Scientist: The target is an Asp23/Gls24 family envelope stress response protein from a Candidatus Acetothermia bacterium, or possibly one domain of it.

Its sequence is: MAEARVEVQLPFGRLVLRPEVLAAIVGKTVDQIEGVKLWHPKGFMGVLGGESGVELDFPEPGVISVNVKIAVMYGYPVHEVAQGVQQAVREALEGFAGVRAKEVNVYVQEVFLPELELEGGEDAAE

The starting binder is a nanobody: QVQLVETGGGLVQAGGSLRLSCAASGNISSLFMVGWYRQAPGKQRELVAAIFSTGNINYADSVQGRFTISRDNAKNAVYLQMNSLTPEDTAVYFCNALKKKPGSKFKLYKYWGQGTQVTVSS

Modelled complex:
Amino acid sequence: MAEARVEVQLPFGRLVLRPEVLAAIVGKTVDQIEGVKLWHPKGFMGVLGGESGVELDFPEPGVISVNVKIAVMYGYPVHEVAQGVQQAVREALEGFAGVRAKEVNVYVQEVFLPELELEGGEDAAE
Amino acid sequence: QVQLVETGGGLVQAGGSLRLSCAASGNISSLFMVGWYRQAPGKQRELVAAIFSTGNINYADSVQGRFTISRDNAKNAVYLQMNSLTPEDTAVYFCNALKKKPGSKFKLYKYWGQGTQVTVSS
């Protein structure tokens, strides 16, 4: 009963993608976006290789729906960041995996503060 | 390293207006945030207004509708237009900037100006 994977037709066969690969594409895409990180529940440990902030659904063959939970750094416009995440994730899944993204839902779970360093310049440690 | 210089402070009657300027030594459009804080005697420094690199603007509730922050990239300066001033606005006003630390996604360098006195008399 392992239908938790996606198959895409190739010229001489098929491409079979595990959900973990698709979730990794989503997670890495989010990591590349300024002011955003994938949200994890308190106490989460990624030692098992899961992407706990990414939920996938497969409504039809070759079609994917994504729920992605993010945290946004203070100072970034949350609405615009969420739209950018949505667009980037859709493009990555379609471009890297060849699937059709029916929807990408972005859940902003928290706003976090940046780390501030001492006044006086980039080289001043103290 | 970013140096910030405030100008435009002074003495003004209640109901009057002042315009503060903050000139930056670097390219102001490359800063993550430029803004104004103020500190009245015996009080903690508080945010007044900030403009982010995205163009988004935040105001303290106490100044909303009376103060306007703006950025002029050609003049490399940020302005605070202060209208309908009251004695409660009396404070030293500080320009503040945040700059992304190279190679870091979530760390910022913080810079302060020396401050400019604003005194609103009744």

Numbering is sequential along each chain, with no antibody scheme. Where does the nanobody sit?

Colleague: On a site combining a helix end around target Asp31, a patch from Met73 to Pro77, and an acidic stretch around the Glu115 to Glu117 strand. All structures and outcomes here are computed predictions, untested by experiment.

Scientist: The starting nanobody is our parent sequence. Its Lys105, in CDR3, hydrogen bonds to the backbone of target Asp31, Ile33 and Val36, while its Tyr111 grazes target Glu119 and Gly120. Assume Lys105Val and Tyr111Leu are introduced. Is binding predicted to drop?

Colleague: Yes, it's predicted to drop sharply, and the mutant can't be placed reliably. Valine's side chain cannot donate those hydrogen bonds, a plausible cause, though Tyr111Leu may contribute.

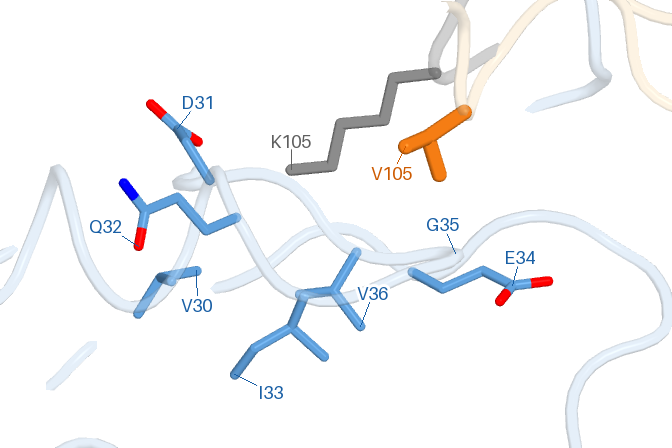
Lys105Val beside target Asp31, Ile33 and Val36, with the old side chain gray, the new one orange and target residues blue. Only one of the repeated predictions is pictured each time, with dashes for its possible hydrogen bonds; a bond that most other predictions lack is treated as absent in the text.

Scientist: Binder Phe106 nestles against target Gly35, Val36, Lys37, Met73 and Phe112, and its backbone bonds to that of target Glu115. Would you expect Phe106Met to help engagement?

Colleague: No, it should hinder engagement severely. No dependable arrangement emerges. Methionine is hydrophobic too, but a flexible chain probably can't fill this pocket as a flat ring does.

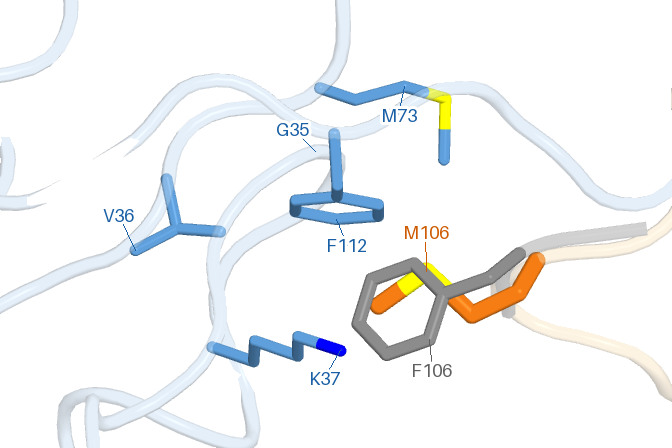
Phe106Met among target Gly35, Val36, Lys37, Met73 and Phe112.

Scientist: Lys105Tyr replaces the binder amine that bonds to the backbone of target Asp31, Ile33 and Val36. Is this mutant a weaker or stronger partner?

Colleague: Much weaker, the predictions suggest, with its position unresolved. Lysine's charged tip can serve several carbonyls at a helix end, which a neutral hydroxyl on a bulky ring presumably cannot.

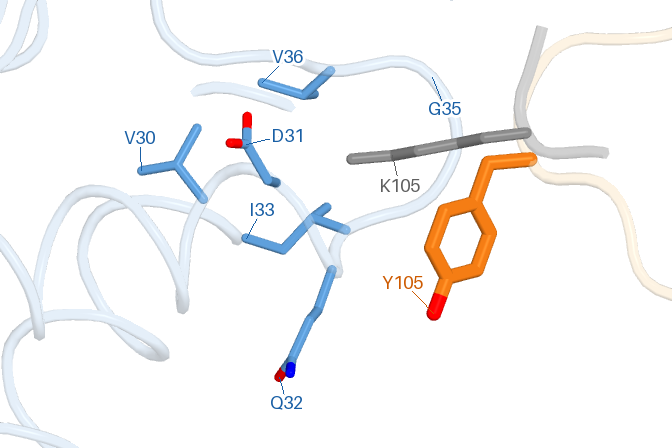
Lys105Tyr near target Asp31, Ile33 and Val36.

Scientist: Binder Phe32, in CDR1, rests on target Met73 and Tyr76. Binder Tyr109 lies against target Glu117 and Glu122, bonding to the latter's backbone. Is Phe32Trp with Tyr109Phe deleterious to binding?

Colleague: Yes, it's predicted to be deleterious, and the new contacts are uncertain. Tryptophan may crowd the patch, or the lost hydroxyl may matter; the pair doesn't separate these.

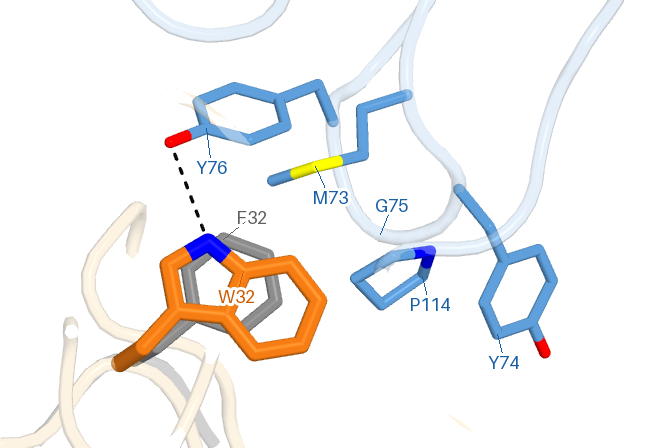
Phe32Trp beside target Met73, Tyr74, Gly75 and Tyr76.

Scientist: Assume Lys105His and Phe106Lys are introduced, changing the binder residues at the target's helix end and in its pocket by Met73 and Phe112. Is binding predicted to drop?

Colleague: Yes, a steep drop is predicted, with no trustworthy placement. Histidine probably lacks lysine's reach, and the new lysine would bring charge into a site that held a nonpolar ring.

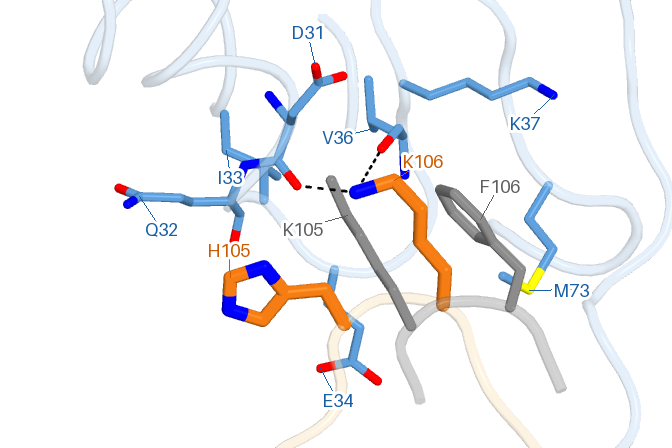
Phe106Lys and Lys105His with target Asp31, Ile33, Val36, Lys37 and Met73.

Scientist: Phe106Trp keeps an aromatic ring where the binder meets target Val36, Lys37, Met73 and Phe112. Would you expect it to help?

Colleague: No, it should greatly hinder engagement. The complex is poorly defined, but I infer that the double ring is too large. Shape seems to matter beyond aromatic character.

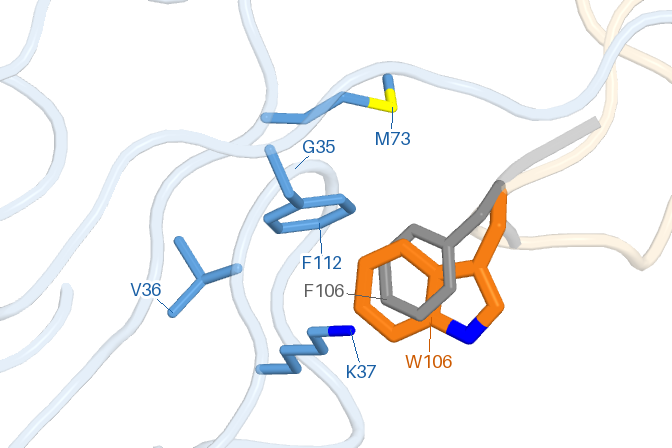
Phe106Trp among target Val36, Lys37, Met73 and Phe112.

Scientist: Binder Phe52, in CDR2, covers target Tyr74 and Gly75. Is a mutant combining Phe52Leu with Phe106Met, in the pocket by target Phe112, a weaker or stronger partner?

Colleague: Far weaker, it appears from the prediction, and without a settled orientation. Phe106Met alone is already very damaging, so this says little about Phe52Leu.

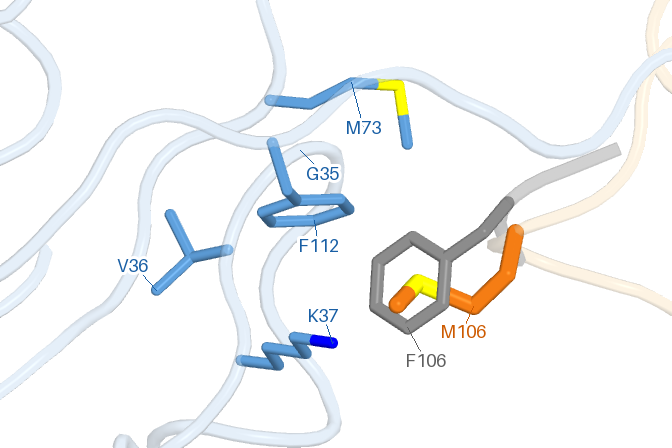
Phe106Met facing target Gly35, Val36, Lys37, Met73 and Phe112.

Scientist: Now pair Phe52Leu with Tyr109Arg, removing the binder rings over target Tyr74 and Gly75 and against target Glu117 and Glu122. Is that deleterious?

Colleague: Yes, it's computed to be highly deleterious. Arginine might seem suited to acidic neighbors, but no reliable interface forms. Losing either ring's flat surface could be responsible.

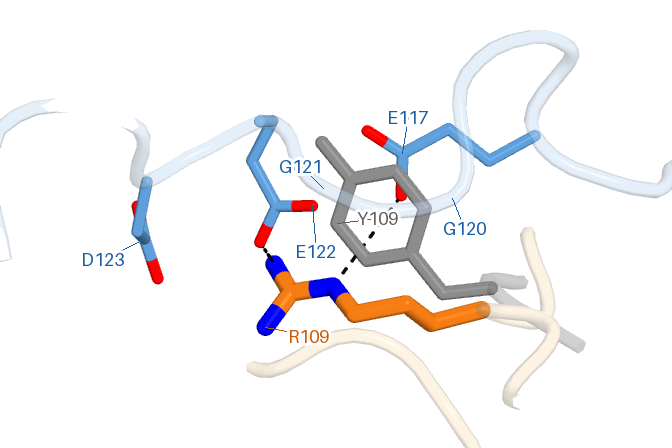
Tyr109Arg near target Glu117, Glu122 and Asp123.

Scientist: Assume Tyr109Lys alone is introduced, where the binder's tyrosine meets target Glu117 and Glu122. Is binding predicted to drop?

Colleague: Yes, it's predicted to fall a long way, leaving the binding mode unclear. Exposed charge pairs often gain little, so opposite charge probably doesn't repay the loss of tyrosine's packing and hydrogen bond.

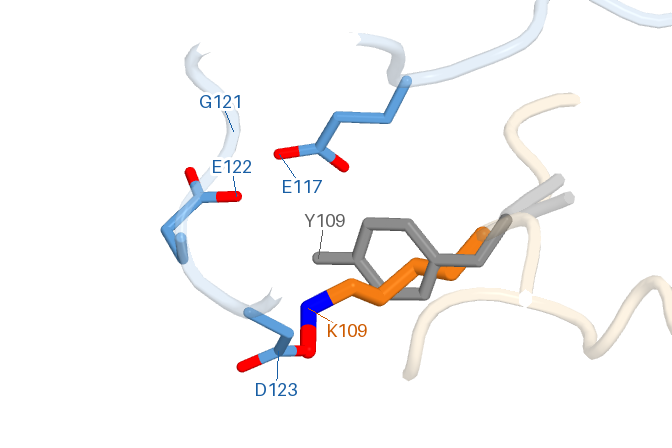
Tyr109Lys near target Glu117, Glu122 and Asp123.

Scientist: Binder Phe32 contacts target Met73 and Tyr76, and binder Leu98 contacts target Leu116. Would you expect Phe32Asp with Leu98Ile to help engagement?

Colleague: No, it should hinder engagement badly, and the nanobody's location becomes doubtful. Aspartate is likely a poor match for that nonpolar surface, although isoleucine's different branching could also disturb the fit.

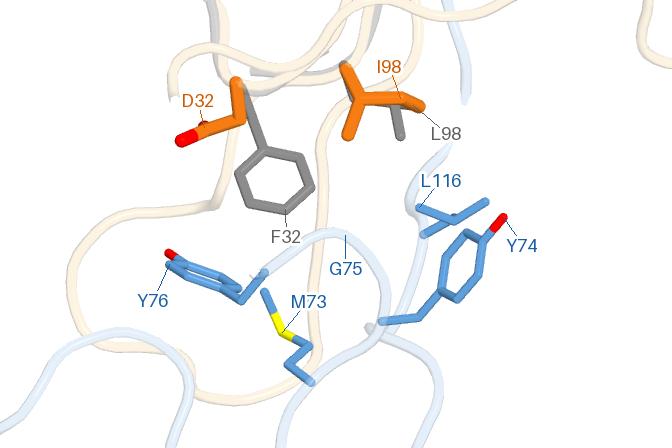
Phe32Asp and Leu98Ile, laid onto the parent's pose, with target Met73, Tyr76 and Leu116.

Scientist: Binder Lys99 has no lasting target contact, and binder Tyr111 only brushes target Glu119 and Gly120. Is the Lys99Arg, Tyr111Leu mutant a weaker or stronger partner?

Colleague: Weaker, by prediction, with no convincing placement. The original contacts don't explain the loss.

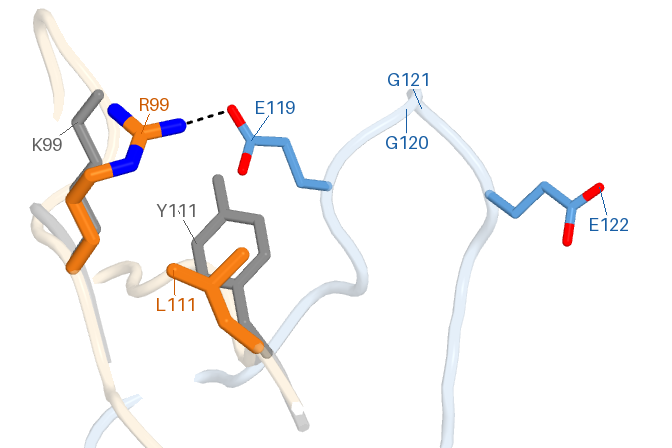
Tyr111Leu and Lys99Arg with target Glu119 through Glu122.

Scientist: Binder Lys110 leans on target Leu116. Is Lys110Gln deleterious to binding?

Colleague: No, it's predicted to be advantageous, and it joins the parent sequence. In place of that packing, binder Gln110 makes a backbone hydrogen bond with the backbone of target Glu117. The side chain's effect is probably indirect, letting CDR3 pair more fully with the target strand.

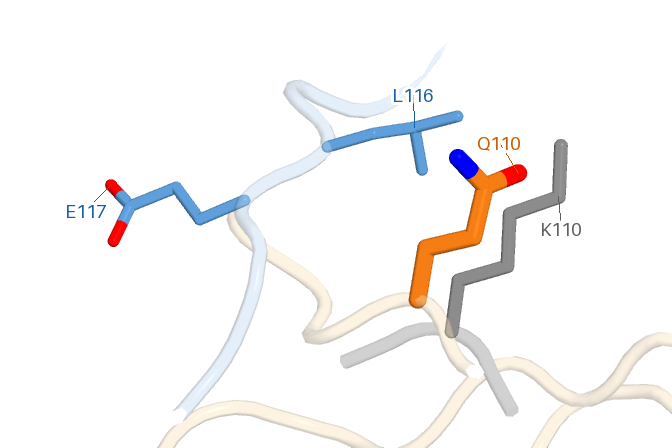
Lys110Gln beside target Leu116 and Glu117.

Scientist: In this new parent, Phe32 touches target Met73, Gly75 and Tyr76, and Phe106 still fills the pocket by target Phe112. Assume Phe32Tyr and Phe106Leu are introduced. Is binding predicted to drop?

Colleague: Yes, a large drop is predicted, and the contacts can't be assigned. Leucine may fit the pocket poorly, as other replacements seem to, but the added hydroxyl at binder position 32 could also cost something.

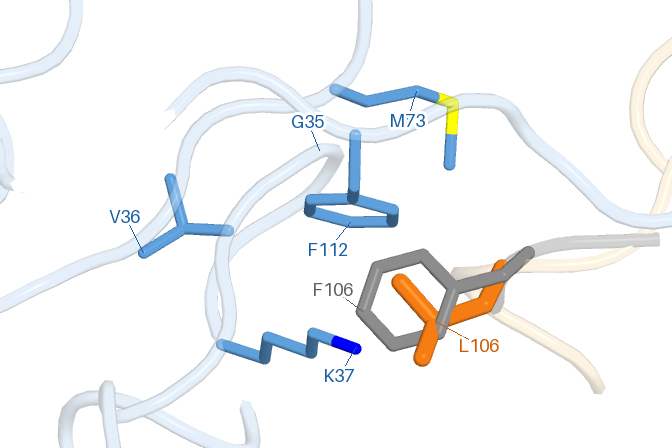
Phe106Leu among target Val36, Lys37, Met73 and Phe112.

Scientist: Binder Asn56 skims target Gly75, Tyr76 and Pro77. Binder Leu108 sits on target Pro114 and Leu116, pairing its backbone with target Glu115 and Glu117. Would you expect Asn56Tyr with Leu108Tyr to help?

Colleague: Yes, it should help, and both enter the parent sequence. Binder Tyr56 lies against target Tyr74 and Gly75. Binder Tyr108 keeps the backbone pairing and the contact with target Pro114, trading target Leu116 for Met73. Binder Thr54 also gains contact with target Tyr76. The larger rings probably cover the patch better, though neither can be credited alone.

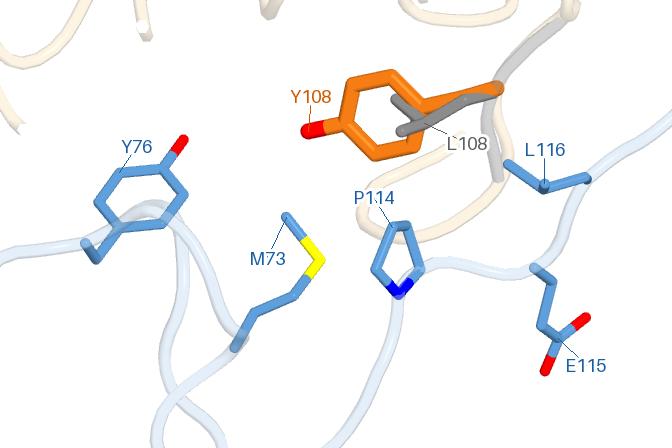
Leu108Tyr with target Met73, Tyr76, Pro114, Glu115 and Leu116.

Scientist: Binder Lys100 forms a salt bridge with target Glu34, and binder Tyr109 now rests on target Glu117 and Glu119. Is the Lys100Arg, Tyr109Pro mutant a weaker or stronger partner?

Colleague: Much weaker as modelled, with no well-defined complex. Proline removes the aromatic ring and may distort the backbone between binder residues 108 and 110, which both pair with the target strand. Arginine keeps the charge, but its share is unknown.

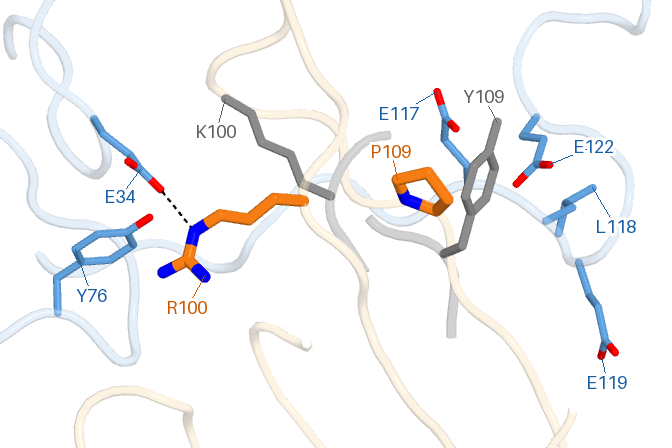
Tyr109Pro and Lys100Arg with target Glu34, Glu117 and Glu119.

Scientist: Binder Asn58 hydrogen bonds to target Tyr74, while binder Ser104 makes no consistent contact. Is Asn58Asp with Ser104Thr deleterious?

Colleague: No, it's predicted to be advantageous, so the parent sequence takes both. Binder Asp58 keeps the hydrogen bond and also presses against target Tyr74, while Thr104 still has no steady partner. A carboxylate may accept that bond more strongly, though threonine could be shaping the loop.

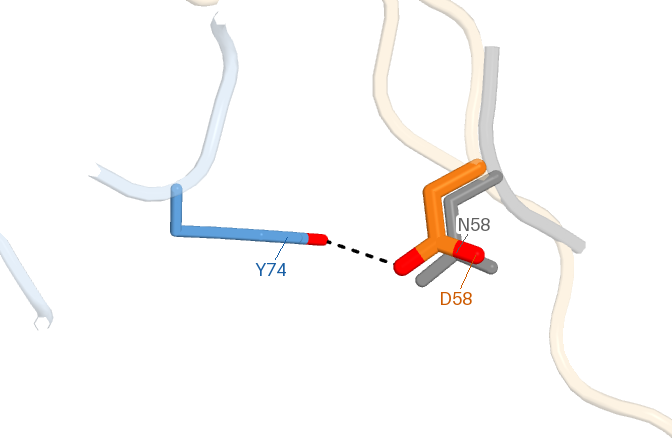
Asn58Asp beside target Tyr74.

Scientist: Binder Lys105 still bonds to the backbone of target Asp31, Ile33 and Val36, and binder Tyr109 now meets target Glu117 and Asp123. Assume Lys105Ile and Tyr109Arg are introduced. Is binding predicted to drop?

Colleague: Yes, it's predicted to drop heavily. In the binder, Ile105 holds no stable contact, Arg109 only grazes target Glu117, and Phe106 loses target Met73. Releasing the helix end may loosen the neighboring pocket, though both substitutions could contribute.

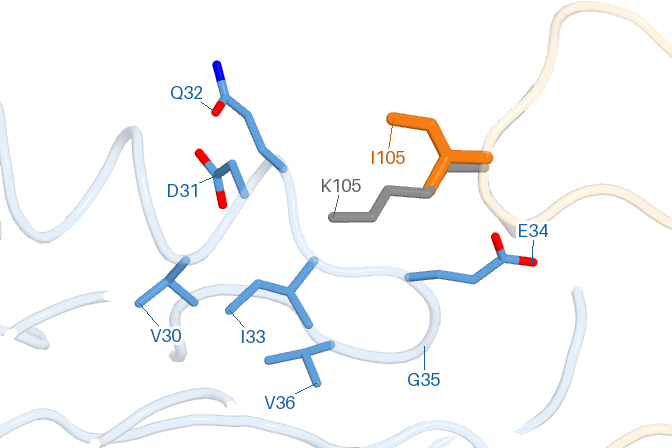
Lys105Ile near target Asp31, Ile33 and Val36.

Scientist: Which design comes out best overall?

Colleague: The one carrying Asn56Tyr, Asn58Asp, Ser104Thr, Leu108Tyr and Lys110Gln. It is predicted to be a far better partner than the starting nanobody, with moderate confidence in its interface.

Its sequence is: QVQLVETGGGLVQAGGSLRLSCAASGNISSLFMVGWYRQAPGKQRELVAAIFSTGYIDYADSVQGRFTISRDNAKNAVYLQMNSLTPEDTAVYFCNALKKKPGTKFKYYQYWGQGTQVTVSS

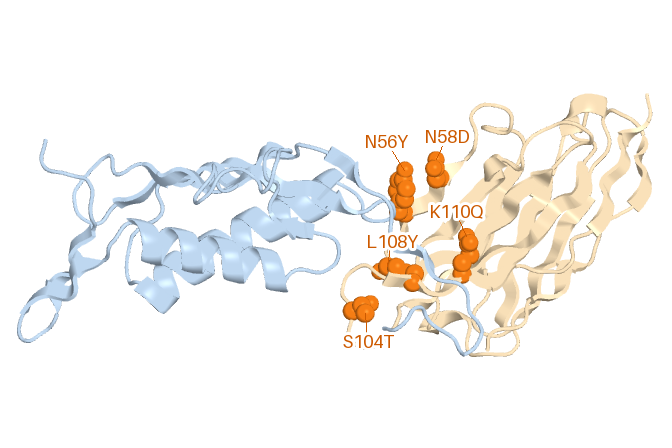
The whole final complex, with the target pale blue, the binder pale orange and side chains that differ from the start as orange spheres.

Scientist: So what does this target want from a binder?

Colleague: The predictions favor a CDR3 with lysine at 105, bonding to the backbone at the target's helix end, and phenylalanine at 106, filling the pocket by target Met73 and Phe112. The binder backbone at 106, 108 and 110 pairs with target Glu115 and Glu117, with glutamine preferred over lysine at 110. Binder Tyr109 lies along the acidic stretch, while binder Lys100 and Lys101 form salt bridges with target Glu34 and Glu117.

Over the target's Met73 to Pro77 patch, the predictions favor aromatic binder residues: Phe32 and Phe52 retained, and Tyr56 and Tyr108 added together. Binder Asp58, favored alongside Thr104, supplies a hydrogen bond to target Tyr74.

They argue against replacing binder Lys105 or Phe106, even with another hydrophobic residue at 106, and against trading Tyr109 for a positive charge merely because the target is acidic. Proline at 109 and aspartate at 32 also look unfavorable, though each appears only with another substitution.